Mutational analysis of a minibinder against Nocardia EspC

Target, the excreted virulence factor EspC from Nocardia: MSGSNALSVDIEGLRGAAATLRDGSATLRRQSRRVDDHAFGGSGEQAGRNYARQGSAVHSGFEHVADCLRNWGMALAATADVFDSAASEYQRLDRERAARISGG

Starting binder, 85 residues: MISSFLSYIKSIQKKKLNKEIKELLEPIKEFIDDIKKDGEENPEKIIDDLKEQLKLLLEIYKDSKVDPDGPGSPLGKLIEFIKRR

Predicted complex (target, then binder):
Amino acid sequence: MSGSNALSVDIEGLRGAAATLRDGSATLRRQSRRVDDHAFGGSGEQAGRNYARQGSAVHSGFEHVADCLRNWGMALAATADVFDSAASEYQRLDRERAARISGG
Amino acid sequence: MISSFLSYIKSIQKKKLNKEIKELLEPIKEFIDDIKKDGEENPEKIIDDLKEQLKLLLEIYKDSKVDPDGPGSPLGKLIEFIKRR
């Protein structure tokens, strides 16, 4: 039974943070799609016949918001990958330390 | 540490989102001013559709645990502008 060493807590903490980041990434991806699906002004019909250009400018702004949300989600997923990689490396080092002690 | 790093990332992304919403303010104001000035046939429906999109942005802030920067924030300004219409 391993004690309450900081190394074991650090590994679980990193994987927990990675899981939280992936949940956040999935949420942001869904929210980005919701913005795109609502798409005010996309056909010009929502903006009225005489204001298709102005409607397109507003629509483009909402597209930029959706892109921002998607990029934010991608950043969270990338950070989660870094945290999982770090957790795996600490786990490998811990197993190597344990193997060196028992291999004596 | 991890918490500080995650808060920093959230702060950066919040700034980016607020910047994009700030860029919406002038186009939306001009759009609404134009449809009202020219007597568009059904301006209430057009304004209501726009209000629904802005409500979605507010929900997205709540779901993402990203608070507006208060009443002076870009989203707060858009909400106040639309409420007066």
């Amino acid at each position: 039974m391993s004690g309450s060493n900081a190394l074991s807590v650090d590994i679980e903490g990193l994987r927990g943070a990675a899981a939280t980041l992936r949940d956040g990434s999935a949420t942001l991806r869904r929210q980005s799609r919701r913005v795109d699906d609502h798409a005010f002004g996309g056909s010009g019909e929502q903006a009225g016949r005489n204001y298709a250009r102005q409607g397109s400018a507003v629509h483009s702004g909402f597209e930029h918001v959706a892109d921002c949300l998607r990029n934010w989600g991608m950043a969270l997923a990338a950070t989660a990958d870094v945290f999982d990689s770090a957790a795996s490396e600490y786990q490998r080092l811990d197993r190597e330390r344990a193997a060196r002690i028992s291999g004596g | 540490m991890i918490s500080s790093f995650l808060s920093y990332i959230k702060s950066i992304q919040k700034k980016k989102l607020n910047k994009e919403i700030k860029e919406l303010l002038e186009p939306i104001k001009e759009f609404i001013d134009d449809i009202k000035k020219d007597g568009e046939e059904n301006p209430e429906k057009i304004i209501d559709d726009l209000k629904e999109q802005l409500k979605l942005l507010l929900e997205i802030y709540k779901d993402s645990k990203v608070d507006p920067d208060g009443p002076g924030s870009p989203l707060g300004k858009l909400i106040e502008f639309i409420k007066r219409r």

The site was a long, mostly helical face of the target. The binder's first helix ran from target F83 and W72, past V58 and F62, to a loop bearing Y51. Its second helix returned along target F40, H38, R34 and Q31. All structures were modelled, and every binding outcome was a computed prediction rather than a measurement. Mutations always refer to the binder, and the starting binder was the first lead.

Design 1 carried K16M+I35T+D49I+S64V. I35 had rested on target Y51 and D49 on target F40, while K16 and S64 only grazed target C68 and L28. The set was predicted to be neutral for binding and was dropped. T35 and I49 kept the same partners, and V64 settled against target L28. These positions apparently tolerated changes in polarity, although opposing effects could have cancelled.

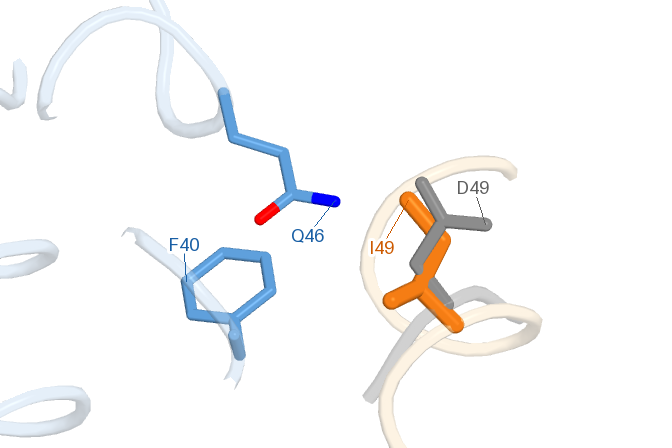
D49I beside target F40 and Q46, with the old side chain in gray, the new one in orange and target residues in blue. Here and below, any dashes link polar atoms that lie close in one sampled model; the text counts only contacts that most of the models share.

Design 2 examined S64A, at a second-helix serine that skimmed target L28. Predicted binding was unaffected, and the lead stood. A64 made no lasting contact with the target, which suggested that the serine hydroxyl had contributed little.

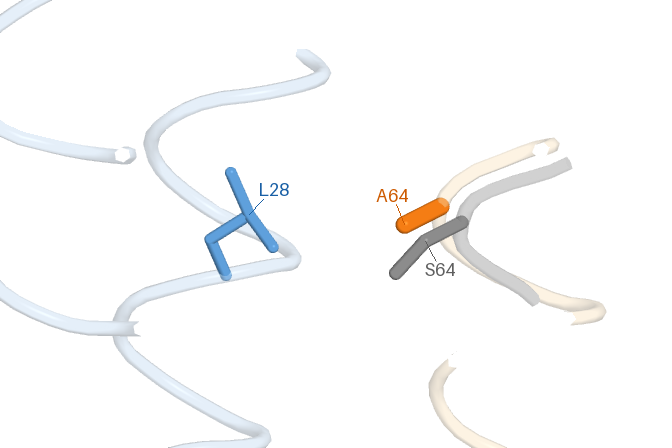
S64A beside target L28.

Design 3 introduced Q13M+K14V+I28W+E41Y. Q13 had lain against target W72, K14 had brushed it, I28 had packed on target V58, and the loop residue E41 had no regular partner. Given these mutations, the binder was expected to bind worse, and they were discarded. Y41 reached target G48 and Y51, but W28 only skimmed target V58 and F62, and binder L54 lost target F62. Tryptophan may have been too bulky for position 28, though it was not tested alone.

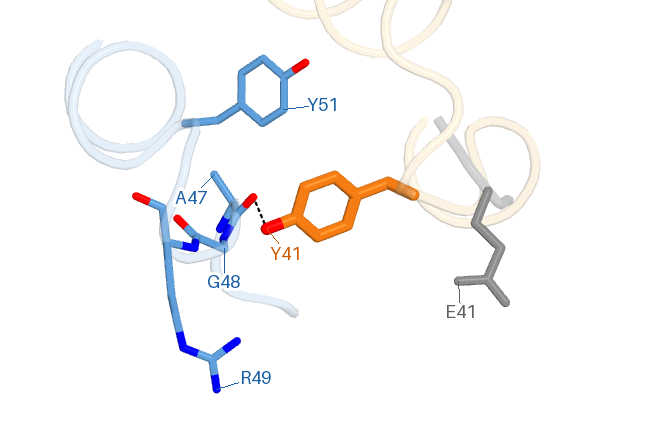
E41Y near target A47, G48, R49 and Y51, with the old binder laid onto the new pose.

Design 4 combined L17R+F31Q+E41Q+I46V. L17 had covered target C68 and L69, and F31 had nestled among target F40, A47, Y51, Q54 and V58. I46 had touched target F40, and E41 lay clear of the interface. The current lead remained by far the better predicted binder. No reliable bound arrangement emerged for the variant. Polar side chains at 17 and 31, both in largely nonpolar surroundings, were the likeliest cause.

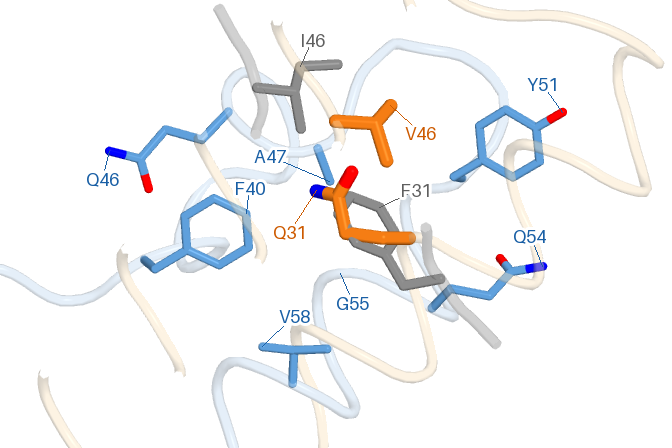
F31Q+I46V near target F40, A47, Y51, Q54 and V58, with the variant laid onto the earlier design's pose.

Design 5 isolated E41Y, at the loop glutamate without a steady partner. Carrying it, the binder was predicted to attach about as firmly, so it was not kept. Y41 lay on target G48, while binder D63 lost its hydrogen bond to target Q31. The loss in design 3 therefore probably came from the other mutations.

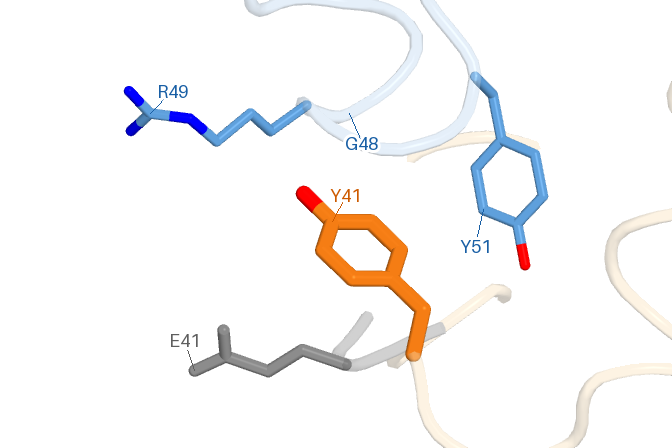
E41Y near target G48, R49 and Y51.

Design 6 carried Q13R+E52F. Q13 had packed on target W72, and E52 had lightly touched target H38. The pair amounted to a neutral change in predicted binding and was set aside. R13 stayed on target W72 and F52 leaned on target H38, but binder L50 and L54 both left target F62. A gain at the rim may have been offset by looser central packing.

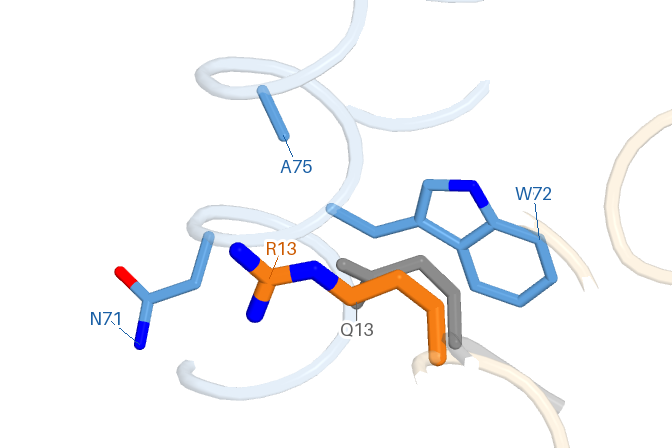
Q13R near target N71, W72 and A75.

Design 7 examined K16F+I28M+E41D+E59F. I28 had sat on target V58, and E59 had formed a salt bridge with target R34; K16 grazed target C68, and E41 was free. Predicted binding was greatly diminished, and the lead was retained. The model gave no dependable pose in which to read contacts. Removing the partner of target R34 and reshaping position 28 were plausible causes, but could not be separated.

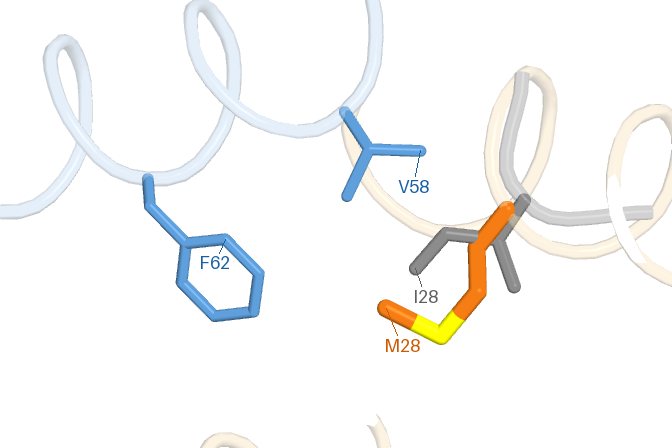
I28M beside target V58 and F62.

Design 8 introduced Q13Y+Q53I. Q13 had rested on target W72, while Q53 had hydrogen-bonded to the backbone of target V35 and F40 and packed on target H38 and F62. With this pair, the binder was expected to bind no differently, and neither mutation was adopted. Y13 spread over target N71, W72 and A75, whereas I53 retained only target F62. The wider aromatic contact may have compensated, or the glutamine's hydrogen bonds may have been worth little.

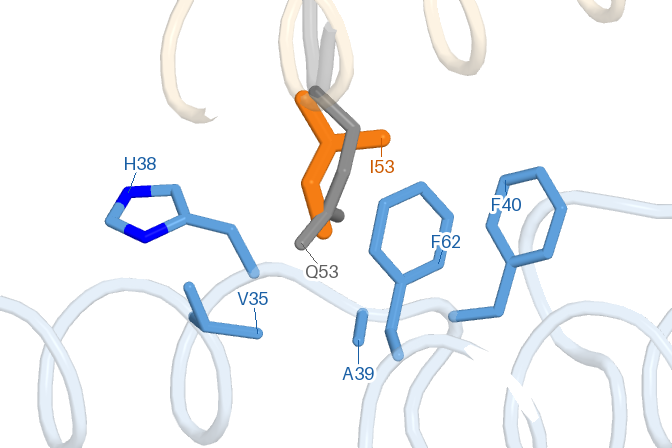
Q53I near target V35, H38, A39, F40 and F62.

Design 9 combined P27E+E40W. P27 had skirted target V58, and the loop residue E40 had brushed target G48, N50 and Y51. The variant roughly matched the current lead in predicted binding and did not replace it. E27 packed on target V58 and W40 on target A47. These contacts were probably too peripheral to add much.

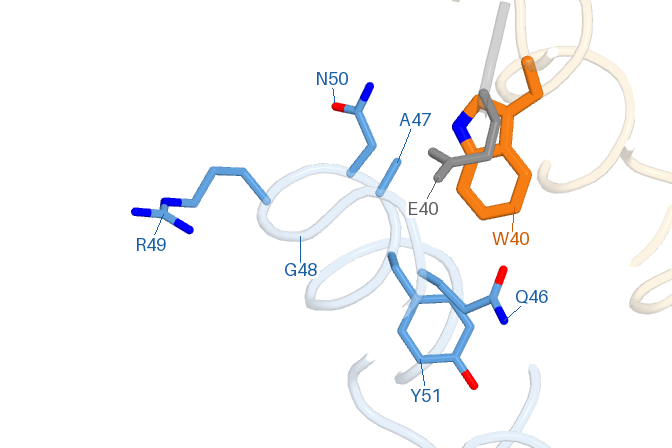
E40W beside the target loop from Q46 to Y51.

Design 10 tested Q53L alone, replacing the glutamine that bonded to the target backbone at V35 and F40. The resulting binder was predicted to hold the target with similar firmness, and the lead was unchanged. L53 gave up the hydrogen bonds but packed on target H38, F40 and F62. Nonpolar contact with these rings seemed an even exchange for the polar interactions.

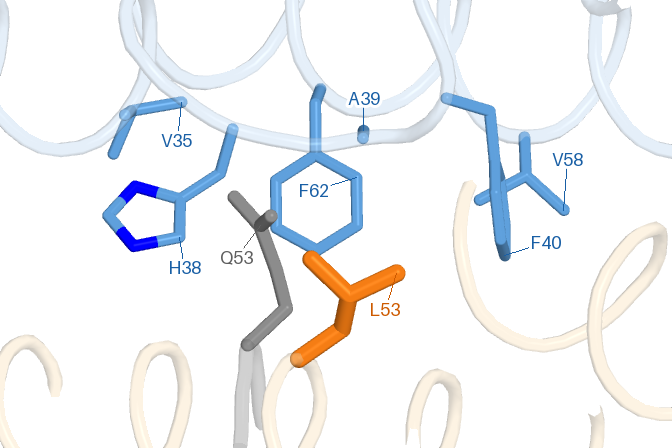
Q53L near target V35, H38, F40 and F62.

Design 11 carried E20A+I60V. E20 had lain against target H64, and I60 against target Q31 and L69. The pair was a predicted upgrade to binding and became the current lead. A20 touched target V65 as well as H64, and V60 kept both partners. Binder K10 also reached target W72, and binder D49 met target Q46. Smaller side chains may have let the helices seat more closely, but neither mutation could be credited alone.

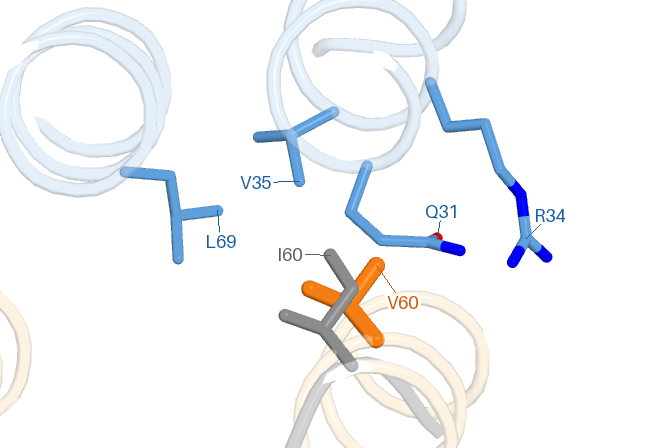
I60V near target Q31, R34, V35 and L69.

Design 12 examined A20P+L24W. A20 had faced target H64 and V65, and L24 had packed on target G61 and F62. Modelled binding was sharply reduced, so design 11 remained the lead. No trustworthy complex was obtained. Proline lacks the backbone NH needed within a helix, and tryptophan was probably too large where the helix passed over target G61. Either might have disrupted the fit.

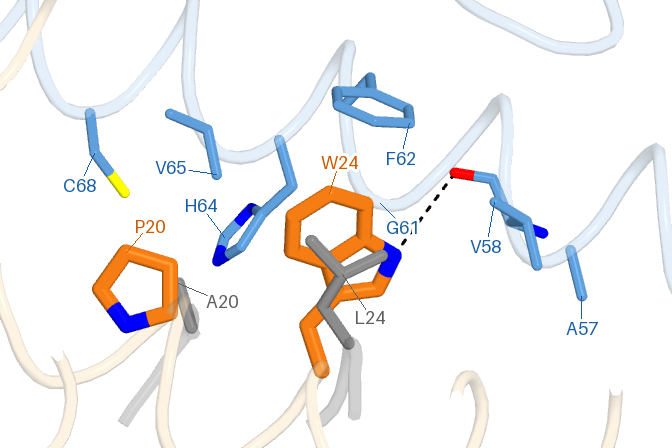
A20P+L24W near target V58, G61, F62, H64 and V65.

Design 13 introduced Q53K. In the current lead, Q53 had packed on target H38, A39 and F62 and hydrogen-bonded to the backbone of target A39 and F40. Given lysine, the binder was expected to bind better, and this design became the lead. K53 lay against target H38, F40 and F62, much as leucine had in design 10. Since leucine had brought no predicted gain, lysine's longer reach or positive charge probably mattered, although no salt bridge appeared and the backgrounds differed.

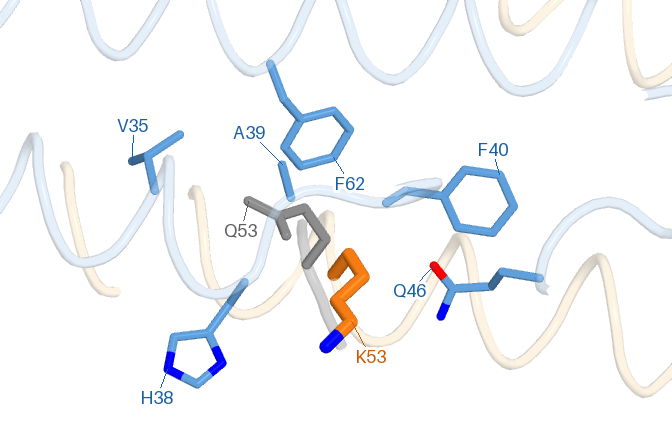
Q53K near target H38, A39, F40 and F62.

Design 14 tested K14E, at a first-helix lysine that only brushed target W72. The current lead stayed the better predicted binder, and K14 was kept. E14 actually packed more closely on target W72, so the contacts did not explain the loss. The charge reversal may have, since an aromatic face generally favors a nearby cation over a carboxylate.

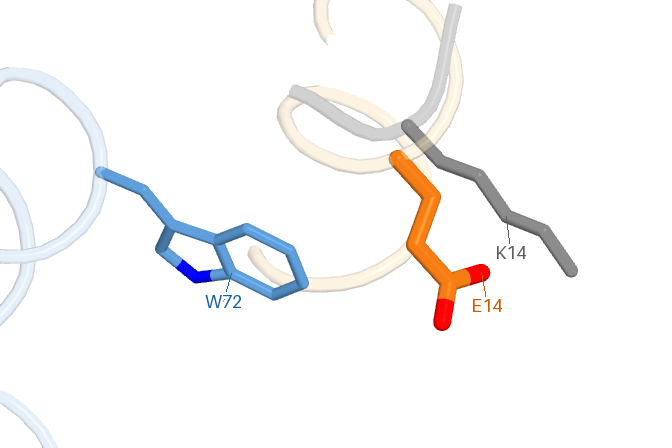
K14E beside target W72.

Design 15 placed K14D at the same lysine on the edge of target W72. Carrying it, the binder was predicted to attach far less firmly, and it was rejected. D14 grazed target W72 just as lysine had. Both acids thus fared poorly, consistent with an unfavorable charge, and aspartate's low helix propensity may have added to the cost.

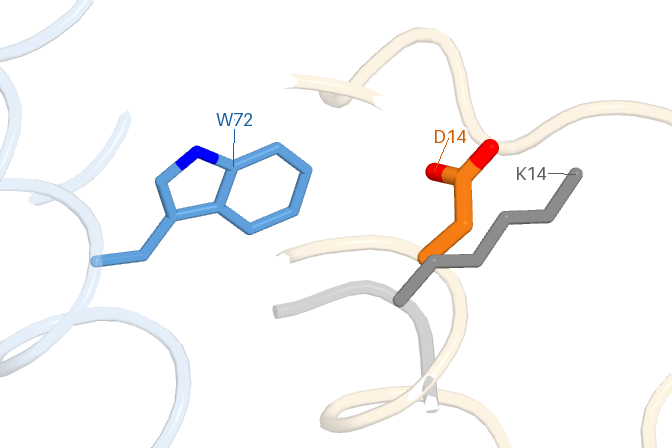
K14D beside target W72.

Design 16 carried D49Q. In the current lead, D49 had only light contact with target F40 and Q46. The mutation counted as neutral for predicted binding and was not carried forward. Q49 touched the same residues just as lightly, which suggested that a longer, uncharged side chain was not in itself enough to engage them.

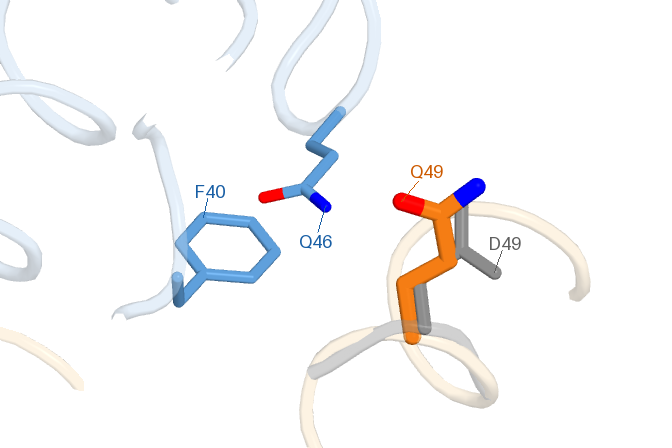
D49Q near target F40 and Q46.

Design 17 examined Q13N+D49E+P68A+R85N. Q13 had packed on target W72 and D49 had skimmed target F40 and Q46, while the loop residues P68 and R85 had no steady partners. Predicted binding was enhanced, and this became the current lead. N13 stayed on target W72, and A68 and N85 remained off the interface. E49 packed on target F40 and Q46 and hydrogen-bonded to the latter, while binder K53 bonded to the backbone of target H38. Glutamate's reach and carboxylate offered the most visible explanation, but D49E was not isolated.

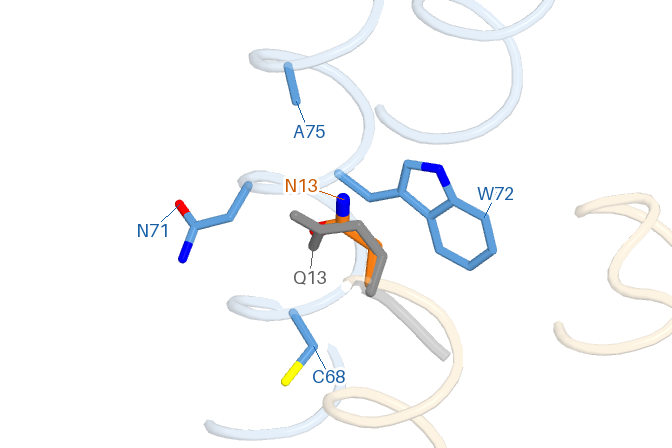
Q13N near target C68, N71, W72 and A75.

Design 18 introduced K16R+E23D+F31I+K53L. K16 and E23 had grazed target C68 and H64, and F31 had sat among target F40, A47, Y51 and Q54. K53 had packed on target H38, F40 and F62 and bonded to the H38 backbone. With these mutations, the binder was expected to bind much worse, and design 17 was retained. I31 no longer reached target A47 or Y51. L53 kept its packing but not the hydrogen bond, and binder E49 lost its bond to target Q46. The smaller residue at 31 and the missing lysine probably both contributed.

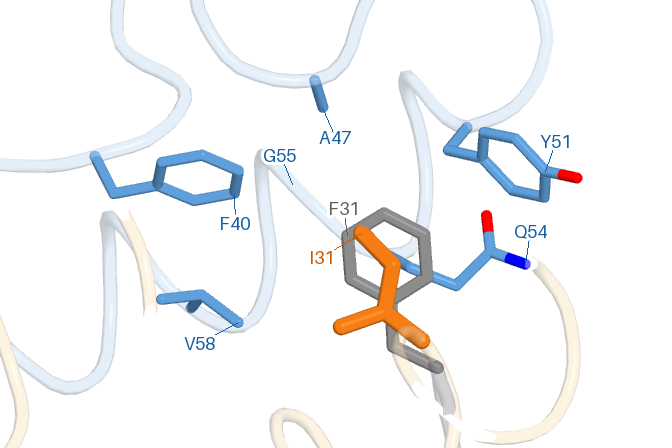
F31I near target F40, A47, Y51 and Q54.

Design 19 combined E40L+E59S. E40 had rested on target Y51, and E59 had formed the salt bridge with target R34. The current lead was again the stronger predicted binder and was kept. L40 still lay on target Y51, whereas S59 made only a hydrogen bond to target R34. Because position 40 had accepted tryptophan in design 9, the lost charge pair was the likelier cause.

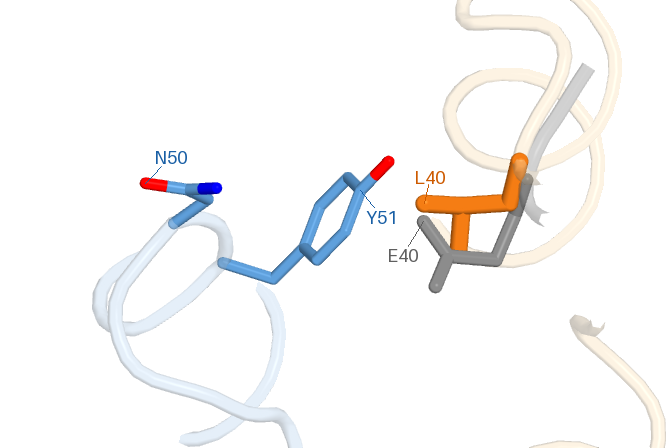
E40L beside target N50 and Y51.

Design 17 was the best overall, with a confidently modelled interface and far better predicted binding than the starting binder. It carried Q13N+E20A+D49E+Q53K+I60V+P68A+R85N.

Final binder: MISSFLSYIKSINKKKLNKAIKELLEPIKEFIDDIKKDGEENPEKIIDELKEKLKLLLEVYKDSKVDADGPGSPLGKLIEFIKRN

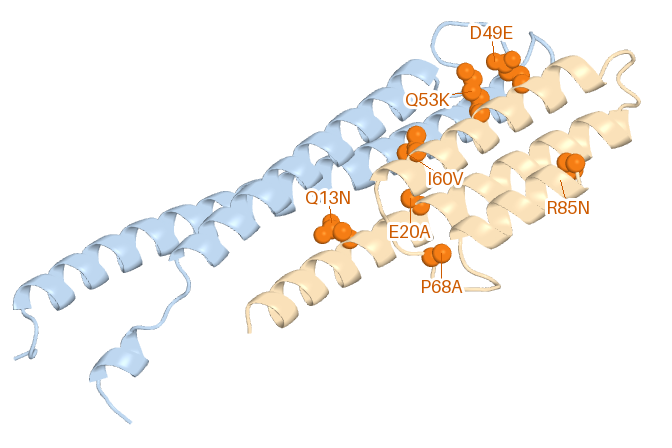
The final complex, with the target in pale blue, the binder in pale orange and side chains that differ from the start as orange spheres.

Overall, the predictions favored a nonpolar stripe along the binder's first helix: L17 on target C68 and L69, L24 on target G61 and F62, I28 on target V58, and an aromatic F31 between target F40 and Y51. Small residues at binder positions 20 and 60 were favored as a pair. Charged residues were preferred around this stripe, with K14 beside target W72, K53 across target H38, F40 and F62, E59 paired with target R34 and, less certainly, E49 reaching target Q46. Binder positions 13, 41 and 64 appeared tolerant, and extra bulk at the rim brought no predicted gain.

The clearest thing to avoid was an acid at binder position 14. On the weaker evidence of combined mutations, the predictions also disfavored arginine at 17, proline at 20, tryptophan at 24 or 28, and loss of either the ring at 31 or the negative charge at 59.